# Editing an antibody Fv against a T9SS sorting domain protein

The target is a T9SS type A sorting domain-containing protein from Bacteroidota.

Target sequence: MITIYLPLQFNSSNFEIKIFDLNGRLVIDEIHKSRNGKIDMTGLDKLEAAPYFIRITHKDSKATIQKKLVKY

Starting Fv, with VH and VL each numbered sequentially: VH: QVQLVQSGAEVKKPGSSVKVSCKASGYTSTYYEIHWVRQAPGQGLEWIGYISTYNGKTEYNQNFKDKATITADESTNTAYMELSSLRSEDTAFYFCARESPFGLYWGQGTTVTVSS VL: DIQLTQSPSSLSASVGDRVTMSCKSSQSLYDEGLDKNMLAWYQQKPGKAPKLLIYWEDNLESGVPSRFSGSGSGTDFTLTISSLQPEDIATYYCHQSYYGYTFGGGTKLEIK

Structure prediction before any mutation:
Amino acid sequence: MITIYLPLQFNSSNFEIKIFDLNGRLVIDEIHKSRNGKIDMTGLDKLEAAPYFIRITHKDSKATIQKKLVKY
Amino acid sequence: QVQLVQSGAEVKKPGSSVKVSCKASGYTSTYYEIHWVRQAPGQGLEWIGYISTYNGKTEYNQNFKDKATITADESTNTAYMELSSLRSEDTAFYFCARESPFGLYWGQGTTVTVSS
Amino acid sequence: DIQLTQSPSSLSASVGDRVTMSCKSSQSLYDEGLDKNMLAWYQQKPGKAPKLLIYWEDNLESGVPSRFSGSGSGTDFTLTISSLQPEDIATYYCHQSYYGYTFGGGTKLEIK
């Protein structure tokens, strides 16, 4: 399980979560609702150990951030 | 590297429709975000929309919402774009491209010519 | 919508020249998570699909000659060719992926 922590103003909001591998393969593309300032994701445990890129978009404001993610 | 191969050139009459395909070479259980881009003769690049083959979600440039319909068939790794109610100003090159964190990787393009 | 304005619209130069072209964004393209500007450059040769040259403002795509480079700030970006070669005849487009998807109008590069 991976937990994404959010600023409090985004609590109870919908987020578009996209995860790409280094070859551009889309391995996750899901809508998650934040609770208590965070998003808990469970399906990531099944990803292979590798680097990924995560793109997080707040659906209402369209604010977007991308980060590198490494699974061990 | 994944290659995108598009269907061949199309010549259509005004008022008809056309469906362009974009096949990703590779394993059948692979998902992509596939974008469509128009380029009228001698003009720049204009984003039409995309589909996520993971969940079927689409988004469109507002200018194309009533013109283009983007779909995908996961079982064949193929995305499609259908253009409806064709007019002569729809004559253009149409490209598909897959998104990555780094940028877009393009198919070879499909010419659509609309003439009476 | 984020708008991209490229200048000049066309450019003529000689083999061996240093060539620069500009792309200006209507708003910042800076992504705090990557610490990068979400601006890419594409080369399109006549009759061909666009090809990625530069991503995240200044990162050279694999297989692209080192004479190509990118630079800029959150809104003002430059593509540079340090020594123009005959095969560099093309139209160059900037593209942003910060929010939505927008292309610049292109800069057509010709060799004298």

All structures and binding outcomes here are computed predictions, not measurements.

## Mutant 1

Q: VH E99 forms a salt bridge with target R55, and VL Y98 grazes target T64. What does VH E99D/VL Y98Q do?

A: Predicted binding is stronger, and this becomes the reference. D99 keeps the bridge, while Q98 hydrogen-bonds to T64 through both backbone and side chain. Those bonds may explain the gain, though neither edit is tested alone.

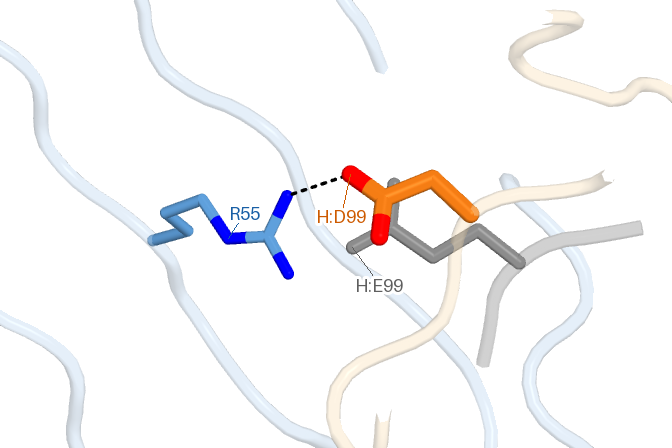
VH E99D beside target R55, with the old side chain gray, the new orange and the target blue. Throughout, dashed lines are the polar contacts of just the one model drawn; some don't hold up in repeat predictions, and the text doesn't count them.

## Mutant 2

Q: VH Y54 lies against target V27, I28 and D29, while VL G33 skims target I65, Q66 and K67. How does VH Y54M/VL G33P fare?

A: It comes out far behind in the prediction, with no reliable placement. Methionine may fit the strand poorly, or proline may distort CDR-L1.

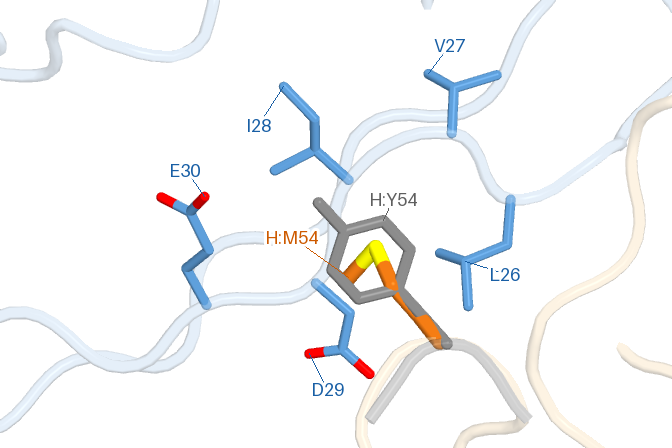
VH Y54M overlaid on the reference pose, along target L26 to E30.

## Mutant 3

Q: The VH S100 backbone hydrogen-bonds to target R55, and VH F102 rests on target F53. What follows from VH S100R/F102A?

A: Predicted binding is much weaker, and the pose is uncertain. Arginine may be crowded or repelled near R55, while alanine probably gives up aromatic packing.

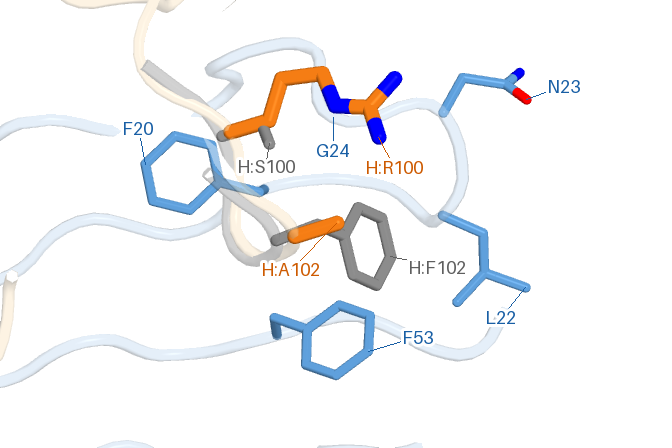
VH S100R/F102A overlaid on the reference pose, near target F20, G24 and F53.

## Mutant 4

Q: VL L34 contacts target Q66 and K67, pairing backbones with Q66. What is the effect of VL L34Y?

A: The modelled interface deteriorates sharply. Tyrosine also reaches target K68, but the backbone bond disappears and VL D31 loses its packing against target I65. The larger ring probably displaces the loop.

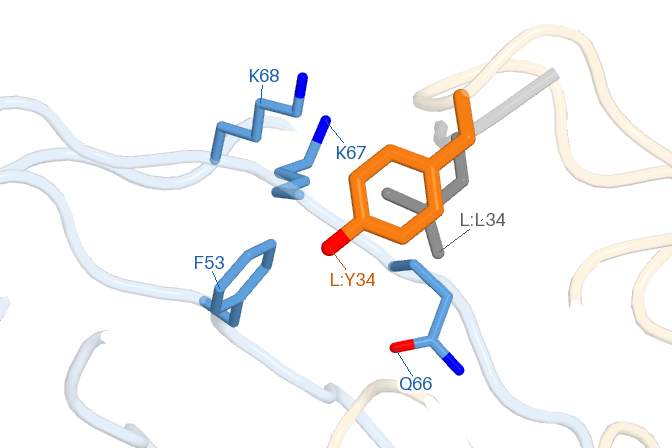
VL L34Y with target F53, Q66, K67 and K68.

## Mutant 5

Q: VH P101 sits against target F20 and F53. What happens with VH P101G?

A: The edit is predicted to be strongly deleterious, leaving no dependable pose. Proline likely both covers these aromatic rings and stiffens CDR-H3, and glycine can do neither.

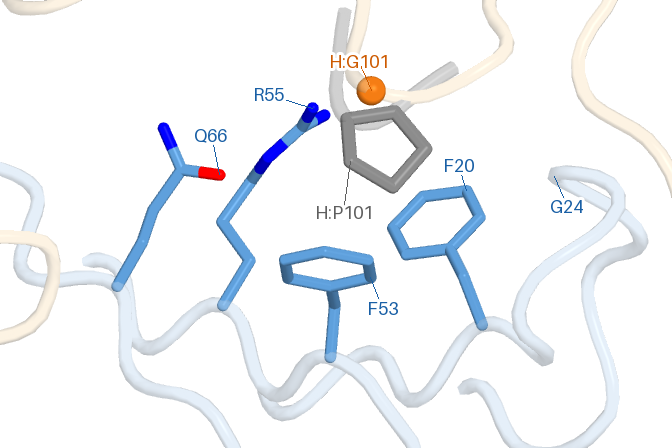
VH P101G overlaid on the reference pose, near target F20 and F53.

## Mutant 6

Q: VH Y27 leans on target R25, and VH S52 hydrogen-bonds to target D29. How does VH Y27I/S52D compare?

A: It is expected to be a much weaker binder and cannot be placed confidently. Aspartate beside D29 plausibly brings repulsion and crowding, though losing the tyrosine may contribute.

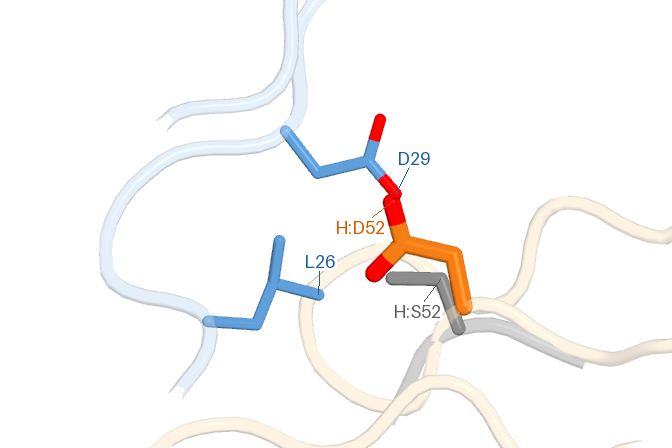
VH S52D overlaid on the reference pose, near target L26 and D29.

## Mutant 7

Q: VH P101 touches target F20 and F53. VL D31 contacts target I65 and Q66, hydrogen-bonding to the latter's backbone. What does VH P101Y/VL D31W do?

A: Predicted binding is far weaker, with no settled pose. Either large ring could overfill its site, and tryptophan may forfeit the aspartate's hydrogen bond.

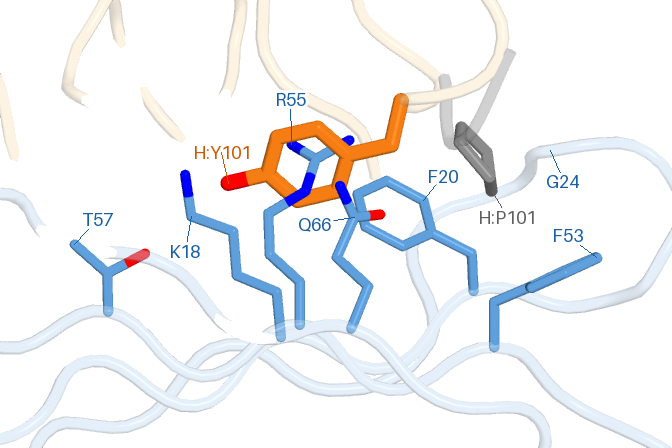
VH P101Y overlaid on the reference pose, near target F20, F53 and R55.

## Mutant 8

Q: VH S52 hydrogen-bonds to target D29. What comes of VH S52T?

A: This mutant comes out far behind in the prediction and lacks a trustworthy pose. Threonine retains a hydroxyl, so its extra methyl group may clash or turn that hydroxyl away from D29.

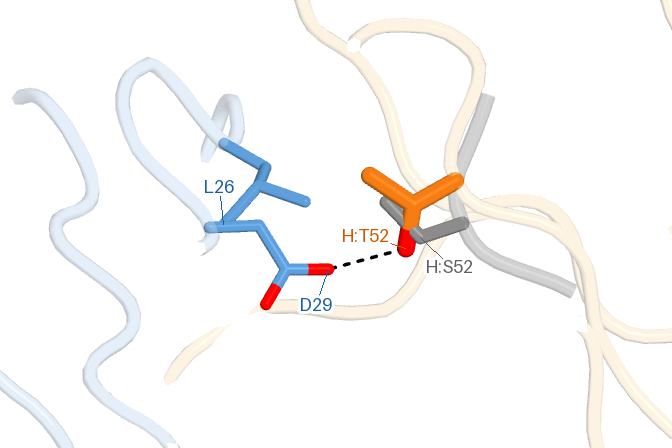
VH S52T with target L26 and D29.

## Mutant 9

Q: VH K57 packs against target E16 and I31, forms salt bridges with E16 and D29, and lies near target K18. How does VH K57R fare?

A: The modelled interface improves, and the edit joins the reference. Arginine keeps the same partners and also approaches the like-charged target K59. The contacts do not explain the gain, though its broader charged group may span the two acids better.

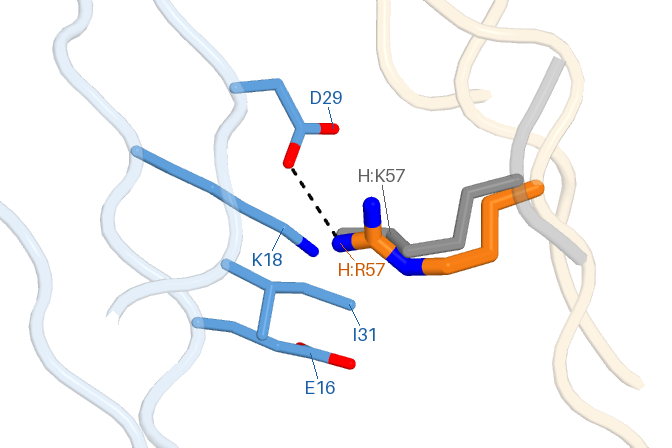
VH K57R with target E16, K18, D29 and I31.

## Mutant 10

Q: VL M38 and S97 brush target Q66 and T64, respectively. What follows from VL M38L/S97H?

A: Predicted binding is weaker. L38 settles against Q66, and H97 lightly touches target R55, T64 and Q66. These contacts offer no clear cause, although histidine may be awkwardly large here.

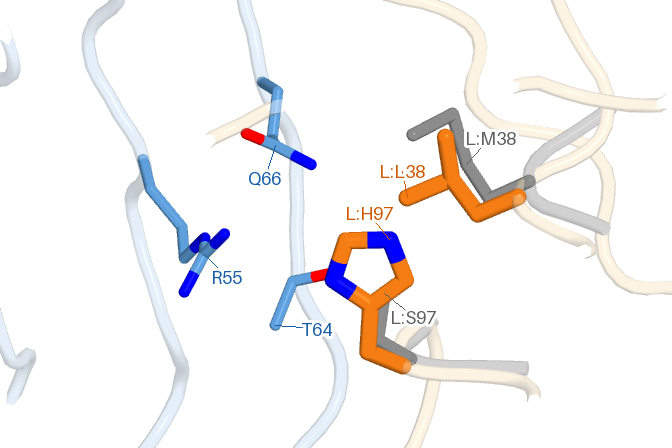
VL M38L/S97H with target R55, T64 and Q66.

## Mutant 11

Q: VH Y50 hydrogen-bonds to target E16 and K18, and VH D99 pairs with target R55. What happens with VH Y50K/D99W?

A: The pair is predicted to be highly deleterious, and no convincing pose emerges. Lysine may repel K18, and tryptophan may crowd R55.

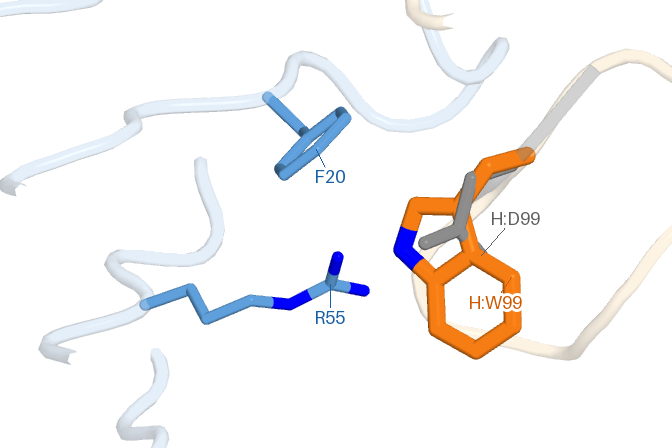
VH D99W overlaid on the reference pose, near target F20 and R55.

## Mutant 12

Q: VH D99 bridges to target R55, while VL G33 skims target I65 to K67. What does VH D99S/VL G33E do?

A: Predicted binding is about the same, so the reference stays. S99 hydrogen-bonds to R55, and E33 packs against I65 and forms a salt bridge with K67. These gains may offset losing the R55 bridge and the backbone bond between VL L34 and target Q66.

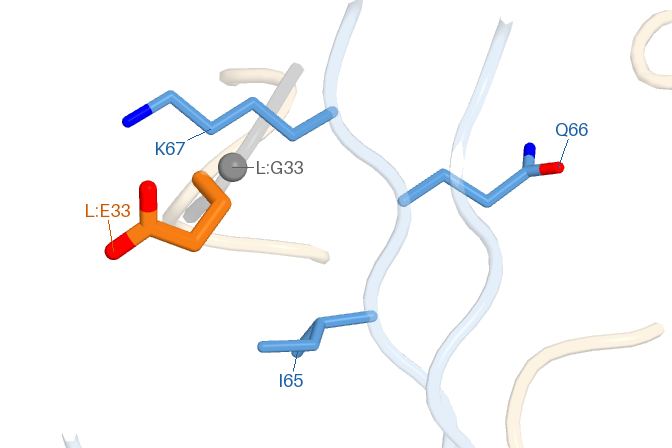
VL G33E with target I65, Q66 and K67.

## Mutant 13

Q: VH N55 hydrogen-bonds to the backbone of target D29. How does VH N55S compare?

A: It is predicted to be neutral and is not kept. Serine bonds to D29 too, while VH R57 takes over the backbone bond, which probably compensates.

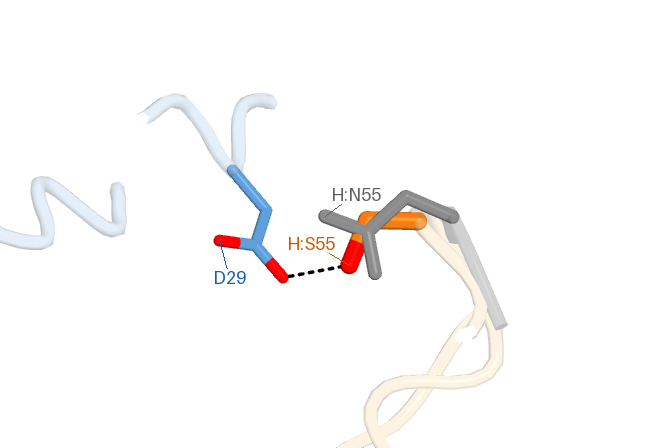
VH N55S with target D29.

## Mutant 14

Q: VH S100 bonds to target R55 through its own backbone. What is the effect of VH S100T?

A: The mutant comes out level in the prediction, and the reference stands. Threonine preserves the bond and adds packing against target G24, apparently to little benefit.

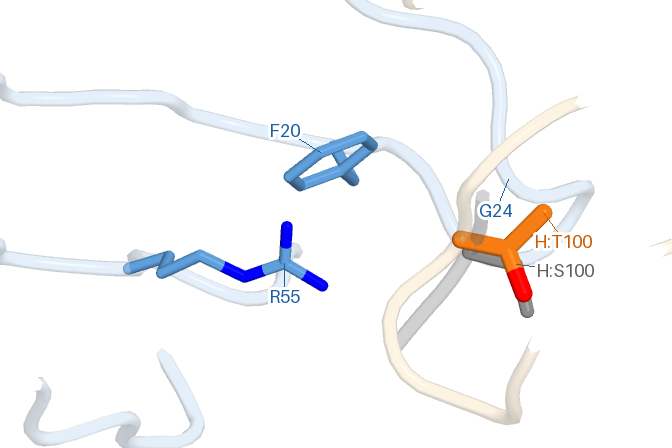
VH S100T with target F20, G24 and R55.

## Mutant 15

Q: VH Y54 lies along target L26 to D29, and VH D99 pairs with target R55. What comes of VH Y54L/D99E?

A: It is expected to bind about as well, and neither edit is retained. Leucine covers the same stretch except V27, and glutamate keeps the bridge while packing against R55. An aromatic ring at VH 54 thus seems dispensable, at least in this pairing.

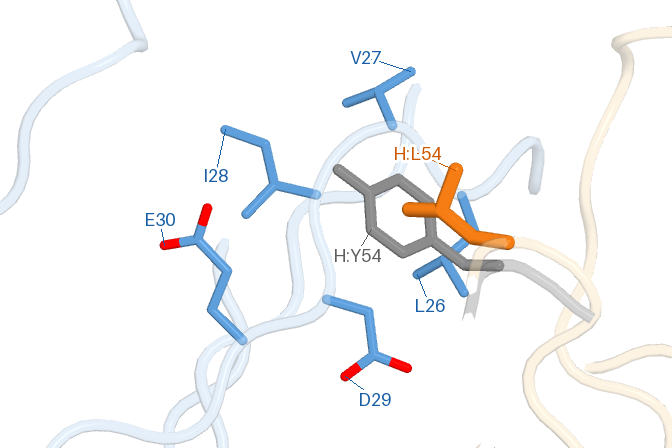
VH Y54L along target L26 to E30.

## Mutant 16

Q: VH S100 makes a backbone bond to target R55, and VH F102 meets target F53. How does VH S100E/F102L fare?

A: The modelled interface deteriorates. E100 keeps the bond and touches target G24, as threonine does, but L102 makes no lasting target contact. Lost F53 packing is a likely cause, though the added charge may also matter.

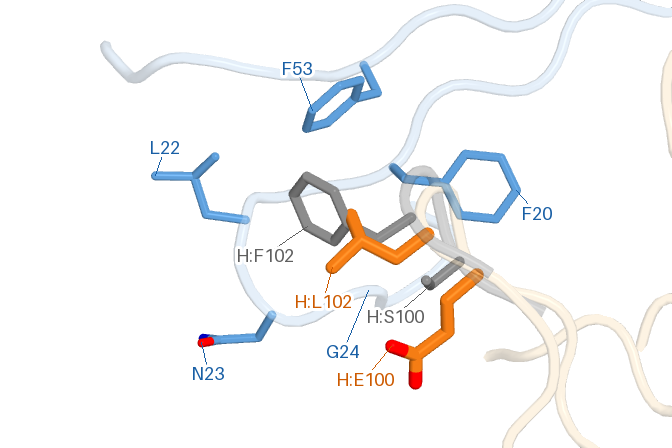
VH S100E/F102L with target F20, G24 and F53.

## Mutant 17

Q: VH F102 rests on target F53, and VL G100 grazes target K62. What does VH F102S/VL G100A do?

A: Predicted binding is weaker. S102 has no stable hold on the target, while A100 still only grazes K62. A new hydrogen bond from VL Y101 to target R55 apparently cannot replace the aromatic contact, although the alanine could share responsibility.

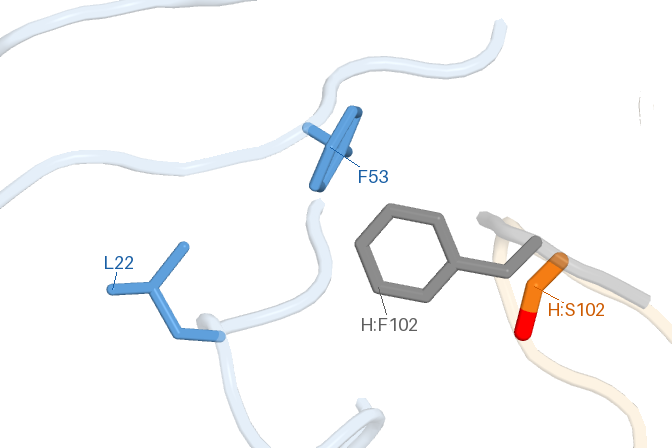
VH F102S with target L22 and F53.

## What the target wants

The best design is mutant 9, which carries VH K57R/VH E99D/VL Y98Q and comes out far ahead of the start in the prediction, with a confidently modelled interface.

Final sequence: VH: QVQLVQSGAEVKKPGSSVKVSCKASGYTSTYYEIHWVRQAPGQGLEWIGYISTYNGRTEYNQNFKDKATITADESTNTAYMELSSLRSEDTAFYFCARDSPFGLYWGQGTTVTVSS VL: DIQLTQSPSSLSASVGDRVTMSCKSSQSLYDEGLDKNMLAWYQQKPGKAPKLLIYWEDNLESGVPSRFSGSGSGTDFTLTISSLQPEDIATYYCHQSQYGYTFGGGTKLEIK

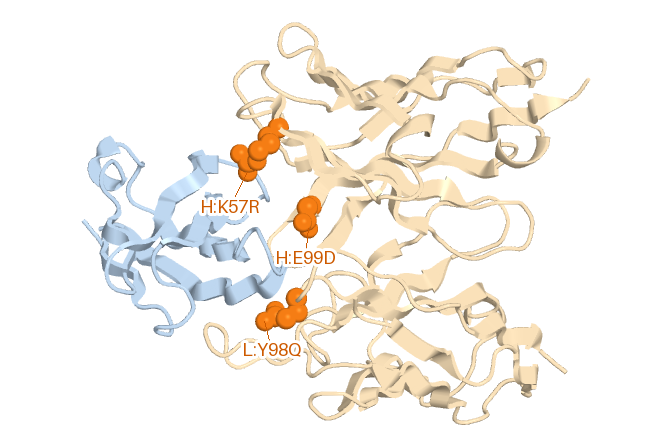
The final complex, with the target pale blue, the binder pale orange and side chains that differ from the start as orange spheres.

At target F20 and F53, the predictions favor hydrophobic cover from proline at VH 101 and probably phenylalanine at VH 102, which is only tested in pairs. Around target E16 and D29, they favor a small serine at VH 52 and arginine over lysine at VH 57, with VH Y50 supplying hydrogen bonds. Target R55 appears to accept an acid or, with a compensating edit, serine at VH 99.

Along target T64 to K67, the favored design pairs backbones through VL Q98 and L34. There is some latitude at VH 55 for serine, at VH 100 for threonine and apparently at VH 54 for leucine.

The predictions disfavor glycine at VH 101, threonine at VH 52 and tyrosine at VL 34. Paired edits also suggest avoiding bulky rings at VH 99, VH 101 and VL 31, and new positive charges at VH 50 and 100.